Side-chain changes in a nanobody against an XRE family regulator

The starting design was a nanobody (VHH) of 118 residues, modelled against an XRE family transcriptional regulator from Pseudomonadota, or possibly one domain of it. Nothing here was measured: the structures were predicted, and each change was judged by how the model rated the resulting interface.

Target sequence: MNLPPDQPPPAKLKLTPEERRARQADRLTTIRLRMAIGHELNARSITTPAAIGEALGMPAAEATSLLTRRQWREGDVARLKAAAARLGLQVPPMAGVEVHLRPD

Starting design: QVQLVESGGGLVQPGGSLRLSCAASGFTISKYYMTWVRQAPGKGPEWIAVILDDDLTLRTDSTKGRFTISRDNAKNTLYLQMTSLKPEDTALYYCAKSEFLGVLLEYRGPGTQVTVSS

Modelled complex:
């Protein structure tokens, strides 16, 4: 059930249905972009954090965080699209990745 | 200690089917993104499919929907169901514990060979 009435929940954690749908759509988009970027980096044998940062044009720690974070963060789709473009990848990468809903 | 061990590969004729298994130990697969990758001789690695921690799956378009990733959390085992196999599917197939930098092969198994030939 819900939290007790005398302990208000953290405001940041309450999402409207529209916010939930938007964040889920962003999640799927970021996963597609991260997969495409990772595939390309592997194909070029760019595998260390320093080399990845150089390839994406950002500090190694920033590149690592961008490619591995699982929590939603505003602006990540744009950041990942920019990273993909720097590698010469087509955007959006929808033709190369299928999404299947969780099977029952 | 983290280990991944693939099995189920072998020689199969075109049009055939195989189910690959990846037995994991040392971690709980349901807490991570898990992926299948293949590598043909003389080529770079090609990711095939990923299953997320909420069982959502993504797969590469290059296999045209013929390969399906799944897992059994009770057995801590990942699967790749392969159908309508073609000679171009010949490769070493391996699983990996994947965050997206896990495409960088932080933990992978030794792989299982799939050879599709008449």
């Amino acid at each position: 059930m819900n939290l007790p009435p005398d302990q208000p929940p953290p405001a940041k954690l309450k999402l409207t249905p529209e916010e939930r749908r938007a964040r889920q759509a962003d999640r799927l988009t970021t996963i597609r972009l991260r997969m495409a970027i990772g595939h390309e980096l592997n194909a070029r044998s760019i595998t260390t954090p320093a080399a990845i940062g150089e390839a994406l044009g950002m500090p190694a720690a920033e590149a690592t965080s961008l490619l591995t974070r699982r929590q939603w963060r505003e602006g990540d789709v744009a950041r990942l699209k920019a990273a993909a473009a720097r590698l010469g990848l087509q955007v959006p990468p929808m033709a190369g990745v299928e999404v299947h809903l969780r099977p029952d | 200690q983290v280990q991944l061990v693939e099995s189920g590969g072998g020689l199969v004729q075109p049009g055939g089917s195989l189910r690959l298994s990846c037995a994991a130990s040392g971690f709980t697969i349901s807490k991570y993104y898990m992926t299948w990758v293949r590598q043909a001789p003389g080529k770079g690695p090609e990711w095939i499919a990923v299953i997320l921690d909420d069982d959502l799956t993504l797969r590469t378009d290059s296999t045209k929907g013929r390969f399906t990733i799944s897992r059994d959390n009770a057995k801590n085992t990942l699967y790749l169901q392969m159908t309508s196999l073609k000679p171009e599917d010949t490769a070493l197939y391996y699983c990996a514990k994947s965050e997206f930098l896990g495409v960088l092969l932080e933990y992978r198994g030794p792989g299982t060979q799939v050879t599709v030939s008449s």

Residues are numbered sequentially along each chain, not by an antibody scheme. Much of the starting interface ran through the binder's CDR2. Its D53, D54 and D55 formed salt bridges among target R27, R70 and R102, its L52, L56 and L58 covered a hydrophobic patch around target I31 and V99, and its T57 and R59 lay along the target strand bearing E98 and H100. Binder Y33 in CDR1 rested on target R70, framework W47 met target M35 and H39, and CDR3 reached target G38, N42 and T47. Each variant was made from the best design at the time, the incumbent, and compared with it.

The first variant changed E to K at position 99 in CDR3, where the glutamate only grazed target T68. Predicted affinity was higher, and this became the incumbent. The lysine also just grazed T68, but binder D55 gained a backbone hydrogen bond with target R102, while some contacts with target R27, L28 and M35 dropped away. Nothing at position 99 itself explained the gain.

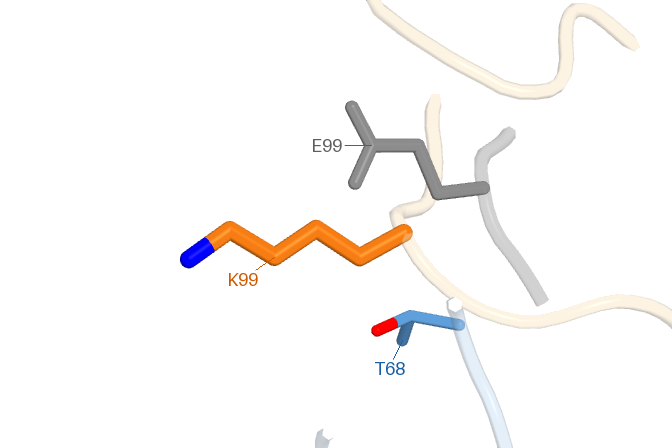
E to K at binder position 99, with the old side chain in gray, the new one in orange and target T68 in blue. Each close-up shows one of several predicted models, with close polar atoms joined by dashes; the description keeps to bonds found in a majority of the models.

Next came G to M at position 102, a CDR3 glycine in light contact with target M35 and H39. The variant scored below the incumbent. Methionine packed against target H39, but binder L101 lost its contact with target I31, suggesting that making room for a side chain displaced the neighboring part of the loop.

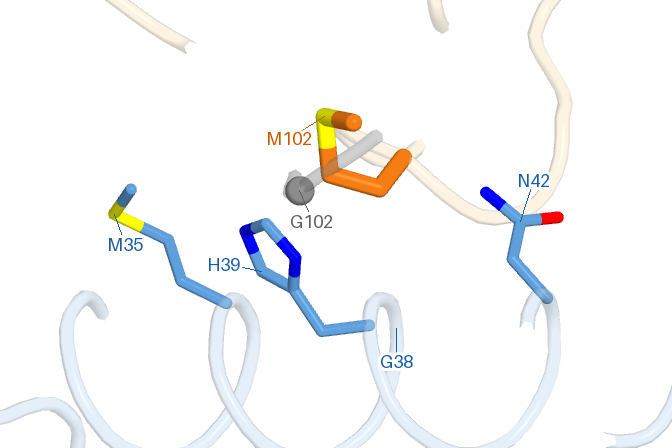
G to M at position 102, with target M35, G38, H39 and N42.

Binder V103 lay at the edge of target H39 and N42. Changing V to H at position 103 gave a predicted gain and was carried forward with K99. The histidine settled against target N42, and its larger, polar ring may have suited that polar stretch of helix better than a short hydrophobic group.

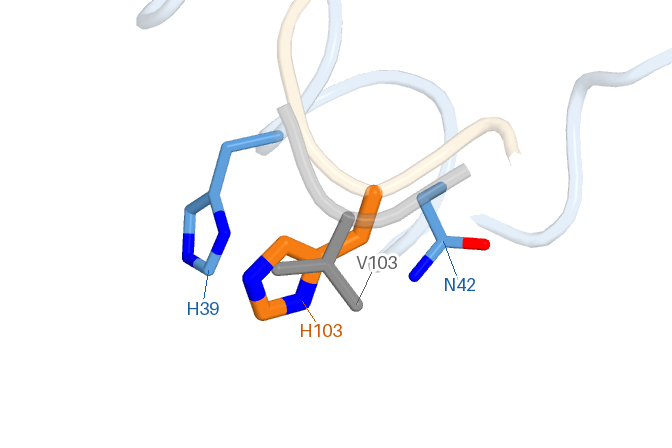
V to H at position 103, with target H39 and N42.

L to F at position 101 replaced a CDR3 leucine nestled among target I31, R34 and M35. By the model, this variant was far less likely to bind. Phenylalanine met the same residues, but binder L58 came away from target V99. The rigid ring was probably too bulky for the site and disturbed the packing nearby.

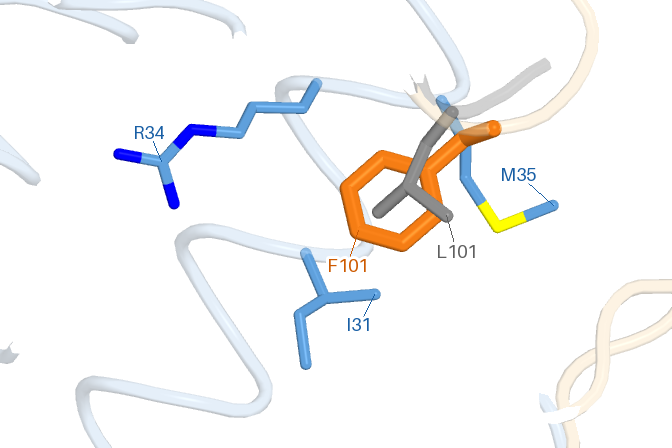
L to F at position 101, with target I31, R34 and M35.

In CDR2, D to E at position 54 lengthened an acidic residue that only brushed target R102. The score was essentially unchanged, and the aspartate stayed. Glutamate made no closer contact, so the extra reach apparently had little to offer.

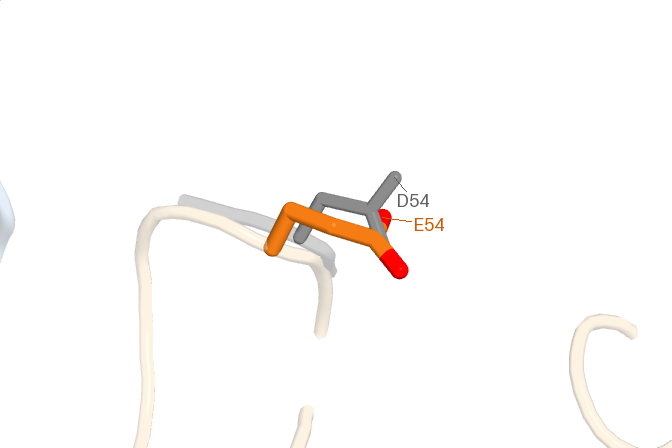
D to E at position 54, with no target residue near enough to be drawn.

Another variant changed G to L at position 102, where the glycine sat just within reach of target M35, G38 and H39. The predicted loss was large. The model could not place this binder reliably, so no new contacts could be read. Crowding between a branched side chain and the target helix was a plausible cause.

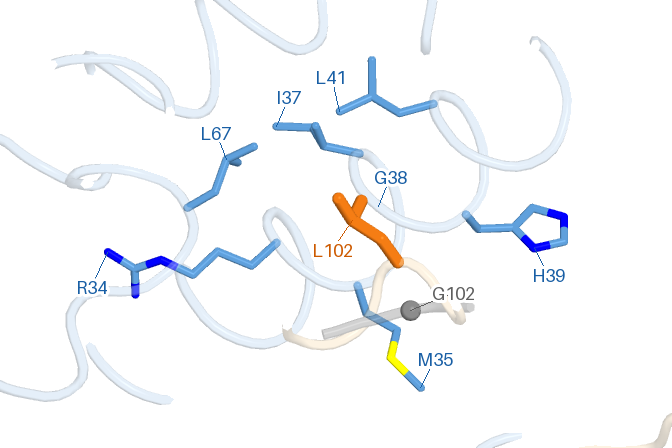
G to L at position 102, laid onto the earlier design's pose, with target residues including R34, M35, G38 and H39.

Binder L52 in CDR2 lay against target I31 and made a backbone hydrogen bond to target R70. With L to V at position 52, the design scored above the incumbent and replaced it, now carrying V52, K99 and H103. Valine kept both interactions. Binder D55 gained packing with target L101, binder L58 reached target M35, and binder D61 no longer sat close to the like charge of target E98. The smaller side chain may have let CDR2 settle more snugly.

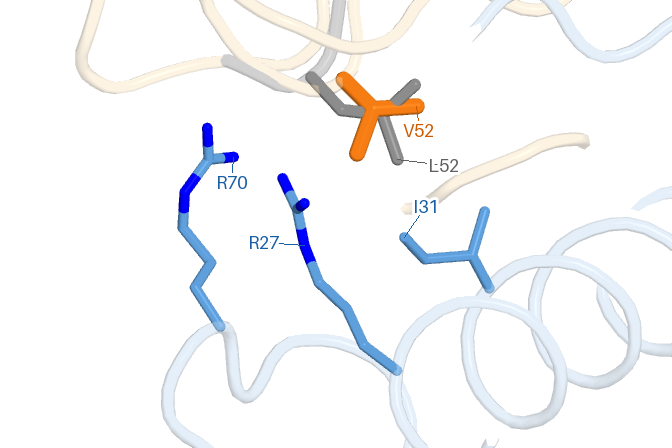
L to V at position 52, with target R27, I31 and R70.

Y to E at position 33 put an acid in place of the CDR1 ring resting on target R70. Predicted affinity was much lower. Despite the arginine's opposite charge, glutamate found no stable contact. Binder V52 and D53 gained contacts with R70, but V52 left target I31, and binder D53 and D55 lost their salt bridges to target R27. The ring's packing seemed to supply something that charge could not.

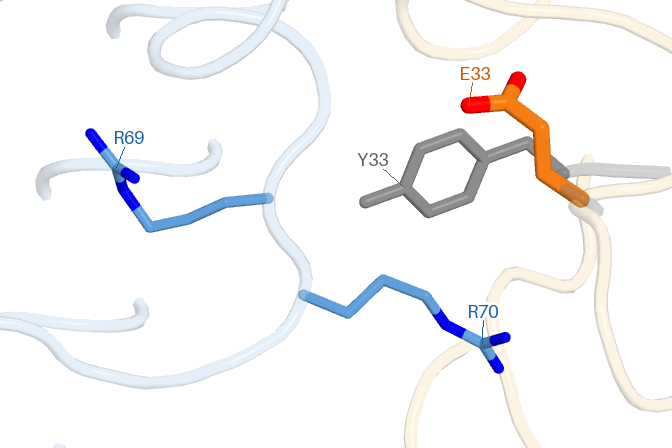
Y to E at position 33, with target R69 and R70.

Binder F100 in CDR3 leaned on target L67 and T68. A change of F to I at position 100 scored about level with the incumbent and was not kept. Isoleucine held L67 alone, while the binder added contacts elsewhere with target M35, H39 and N42. Those may have offset the loss, and an aromatic ring did not appear essential here.

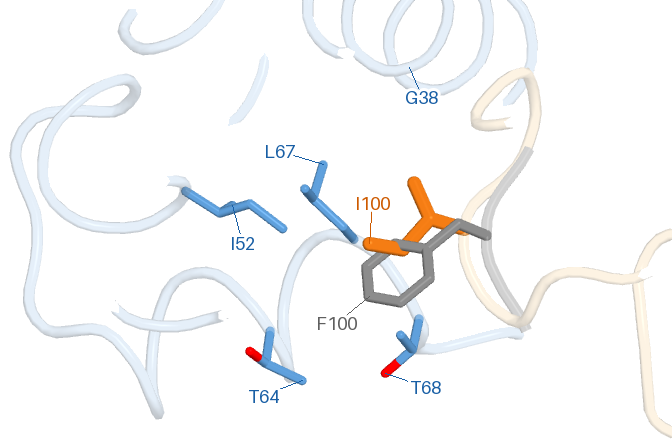
F to I at position 100, with target residues including T64, L67 and T68.

L to Y at position 58 altered a CDR2 leucine packed among target I31, M35 and V99. This variant was far inferior by the score. Tyrosine touched target V97 in place of M35, and binder D55 lost its packing with target L101. A large ring with a polar tip probably fitted this hydrophobic patch between helix and strand poorly.

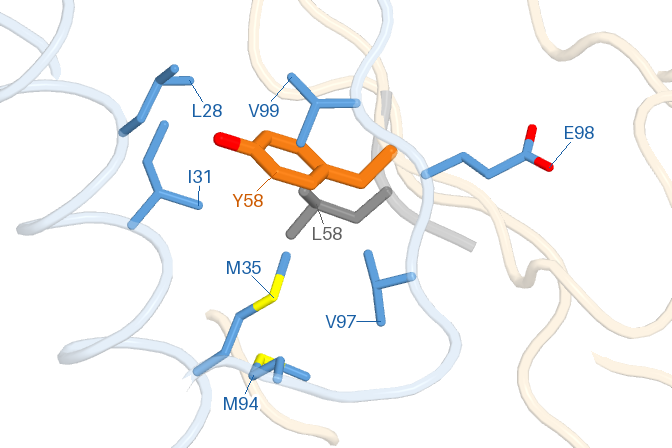
L to Y at position 58, with target residues including I31, M35, V97 and V99.

In CDR1, Y to E at position 32 replaced a tyrosine that had only slight contact with target R70. The result was a predicted loss. The new residue made a backbone hydrogen bond to R70, so the contacts did not account for the outcome. The tyrosine may have helped to hold the binder's own loop in shape.

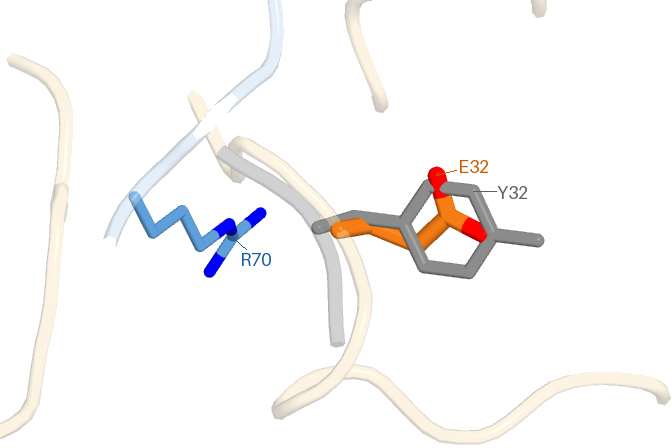
Y to E at position 32, with target R70.

Y to G at position 33 removed altogether the side chain that lay on target R70. The variant scored far below the incumbent. Glycine had no lasting contact with the target, and binder K99 lost its packing against target T68. New contacts from binder D53 to target R70 and from binder L58 to target V97 apparently could not make up for the missing ring.

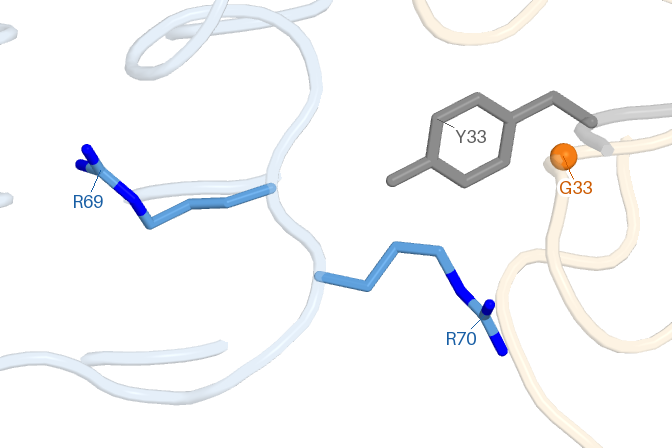
Y to G at position 33, with target R69 and R70.

With Y to L at position 33, the same ring on target R70 gave way to an aliphatic side chain. This too brought a large predicted loss. Leucine failed to keep any consistent target contact, which suggested that hydrophobicity alone was not enough. A flat aromatic face can lie along an arginine's charged group in a way that leucine cannot.

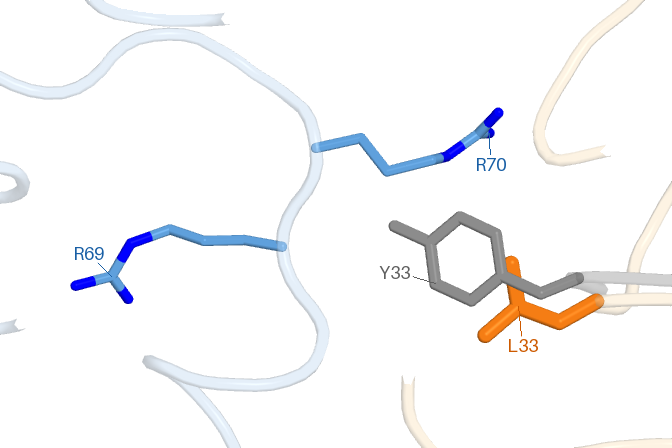
Y to L at position 33, with target R69 and R70.

In the current incumbent, binder G102 formed a backbone-to-backbone hydrogen bond with target H39. G to Q at position 102 made binding much less likely, by the model. Glutamine packed against target M35, but the bond to H39 was gone, as was the contact between binder D55 and target L101. New polar contacts with target R69 and R70 did not compensate. The side chain probably kept the loop from approaching the helix closely.

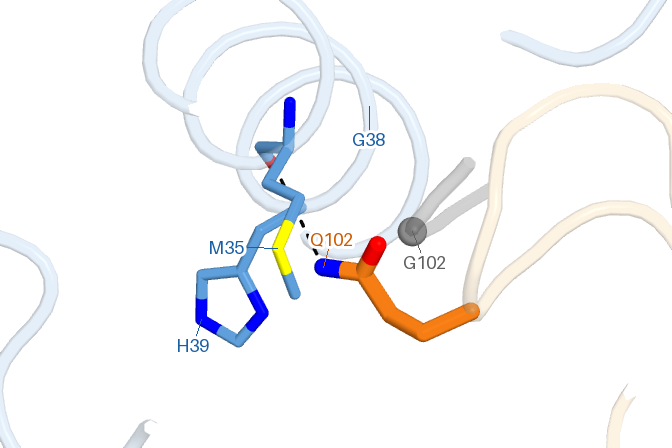
G to Q at position 102, with target M35, G38 and H39.

D to I at position 53 exchanged a CDR2 aspartate, salt-bridged to target R27, for a hydrophobic residue. Predicted affinity fell. Isoleucine merely skimmed target R27 and R70, and binder D54 and D55 lost contacts with target R102 and L101, respectively. A position flanked by arginines seemed better served by a negative charge.

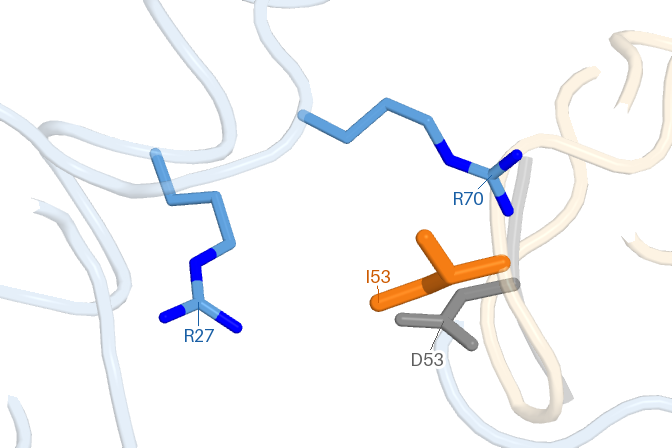
D to I at position 53, with target R27 and R70.

Binder R59 held target E98 through both a backbone hydrogen bond and a salt bridge. R to H at position 59 left predicted affinity about where it was, and the incumbent kept its arginine. Histidine preserved the backbone bond and traded the salt bridge for packing and a hydrogen bond with target H100. The exchange appeared roughly even, with the strand pairing intact either way.

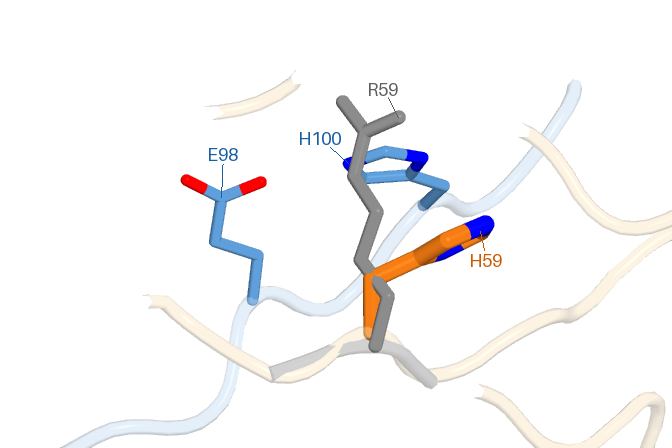
R to H at position 59, with target E98 and H100.

G to R at position 102 introduced a long, charged side chain where glycine bonded to the backbone of target H39. The variant was inferior by the score. Arginine lay against target M35 without that bond, and binder W47 lost its own contact with M35, although CDR1 gained contacts with target T68 and R70. Lack of room was again the likely reason. The contacts did not explain why arginine and methionine cost less than glutamine and leucine.

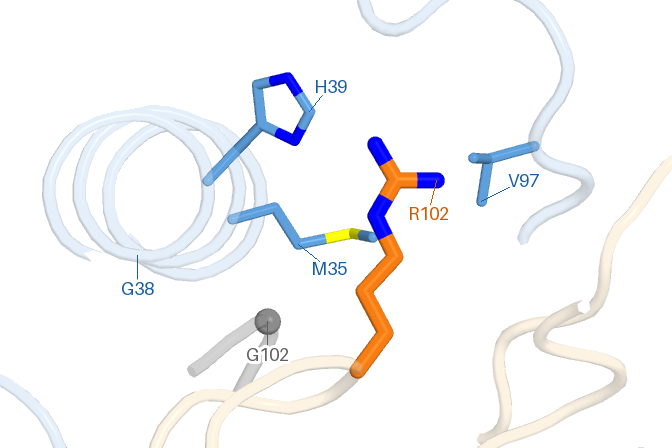
G to R at position 102, with target M35, G38, H39 and V97.

Y to S at position 32 placed a small polar residue where tyrosine lightly touched target R70. It scored below the incumbent. Like glutamate, serine made a backbone hydrogen bond to R70, leaving the loss unexplained at the interface. Both results were consistent with a role for the ring within the binder.

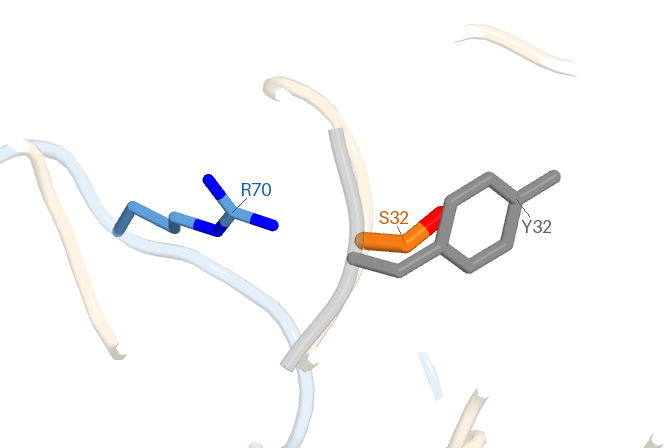
Y to S at position 32, with target R70.

The best design of the series combined L to V at position 52, E to K at position 99 and V to H at position 103. It scored far above the starting design, and its interface was predicted with confidence.

Final design: QVQLVESGGGLVQPGGSLRLSCAASGFTISKYYMTWVRQAPGKGPEWIAVIVDDDLTLRTDSTKGRFTISRDNAKNTLYLQMTSLKPEDTALYYCAKSKFLGHLLEYRGPGTQVTVSS

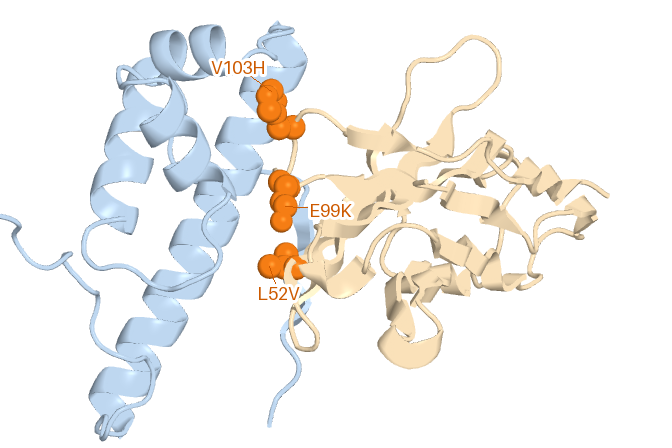
The whole final complex, with the target in pale blue, the binder in pale orange and the side chains that differ from the start as orange spheres.

Overall, the predictions favored a binder that covered the hydrophobic surface around target I31 and M35 with aliphatic side chains of modest size. Binder V52, L56, L58 and L101 did this, with framework W47 alongside. Valine was preferred to leucine at 52, and leucine was strongly preferred to the aromatic rings tried at 58 and 101. For the target's arginines, the model favored binder Y33 against R70 and an acid at binder position 53 facing R27, which binder D55 also engaged. Binder T57 and R59 paired with the target strand through their backbones.

In CDR3, the predictions favored glycine at 102, close against the target helix, along with lysine at 99 and histidine at 103. In the final model, binder K99 packed against target T68, whereas binder H103 was no longer among the clear contacts, so the reason for its benefit remained uncertain. There was some latitude at binder positions 54 (D or E), 59 (R or H) and 100 (F or I). By the model, the changes to avoid were adding a side chain at 102, putting rings at 58 or 101, removing the acid at 53, and replacing the tyrosine at 32 or, more seriously, the one at 33.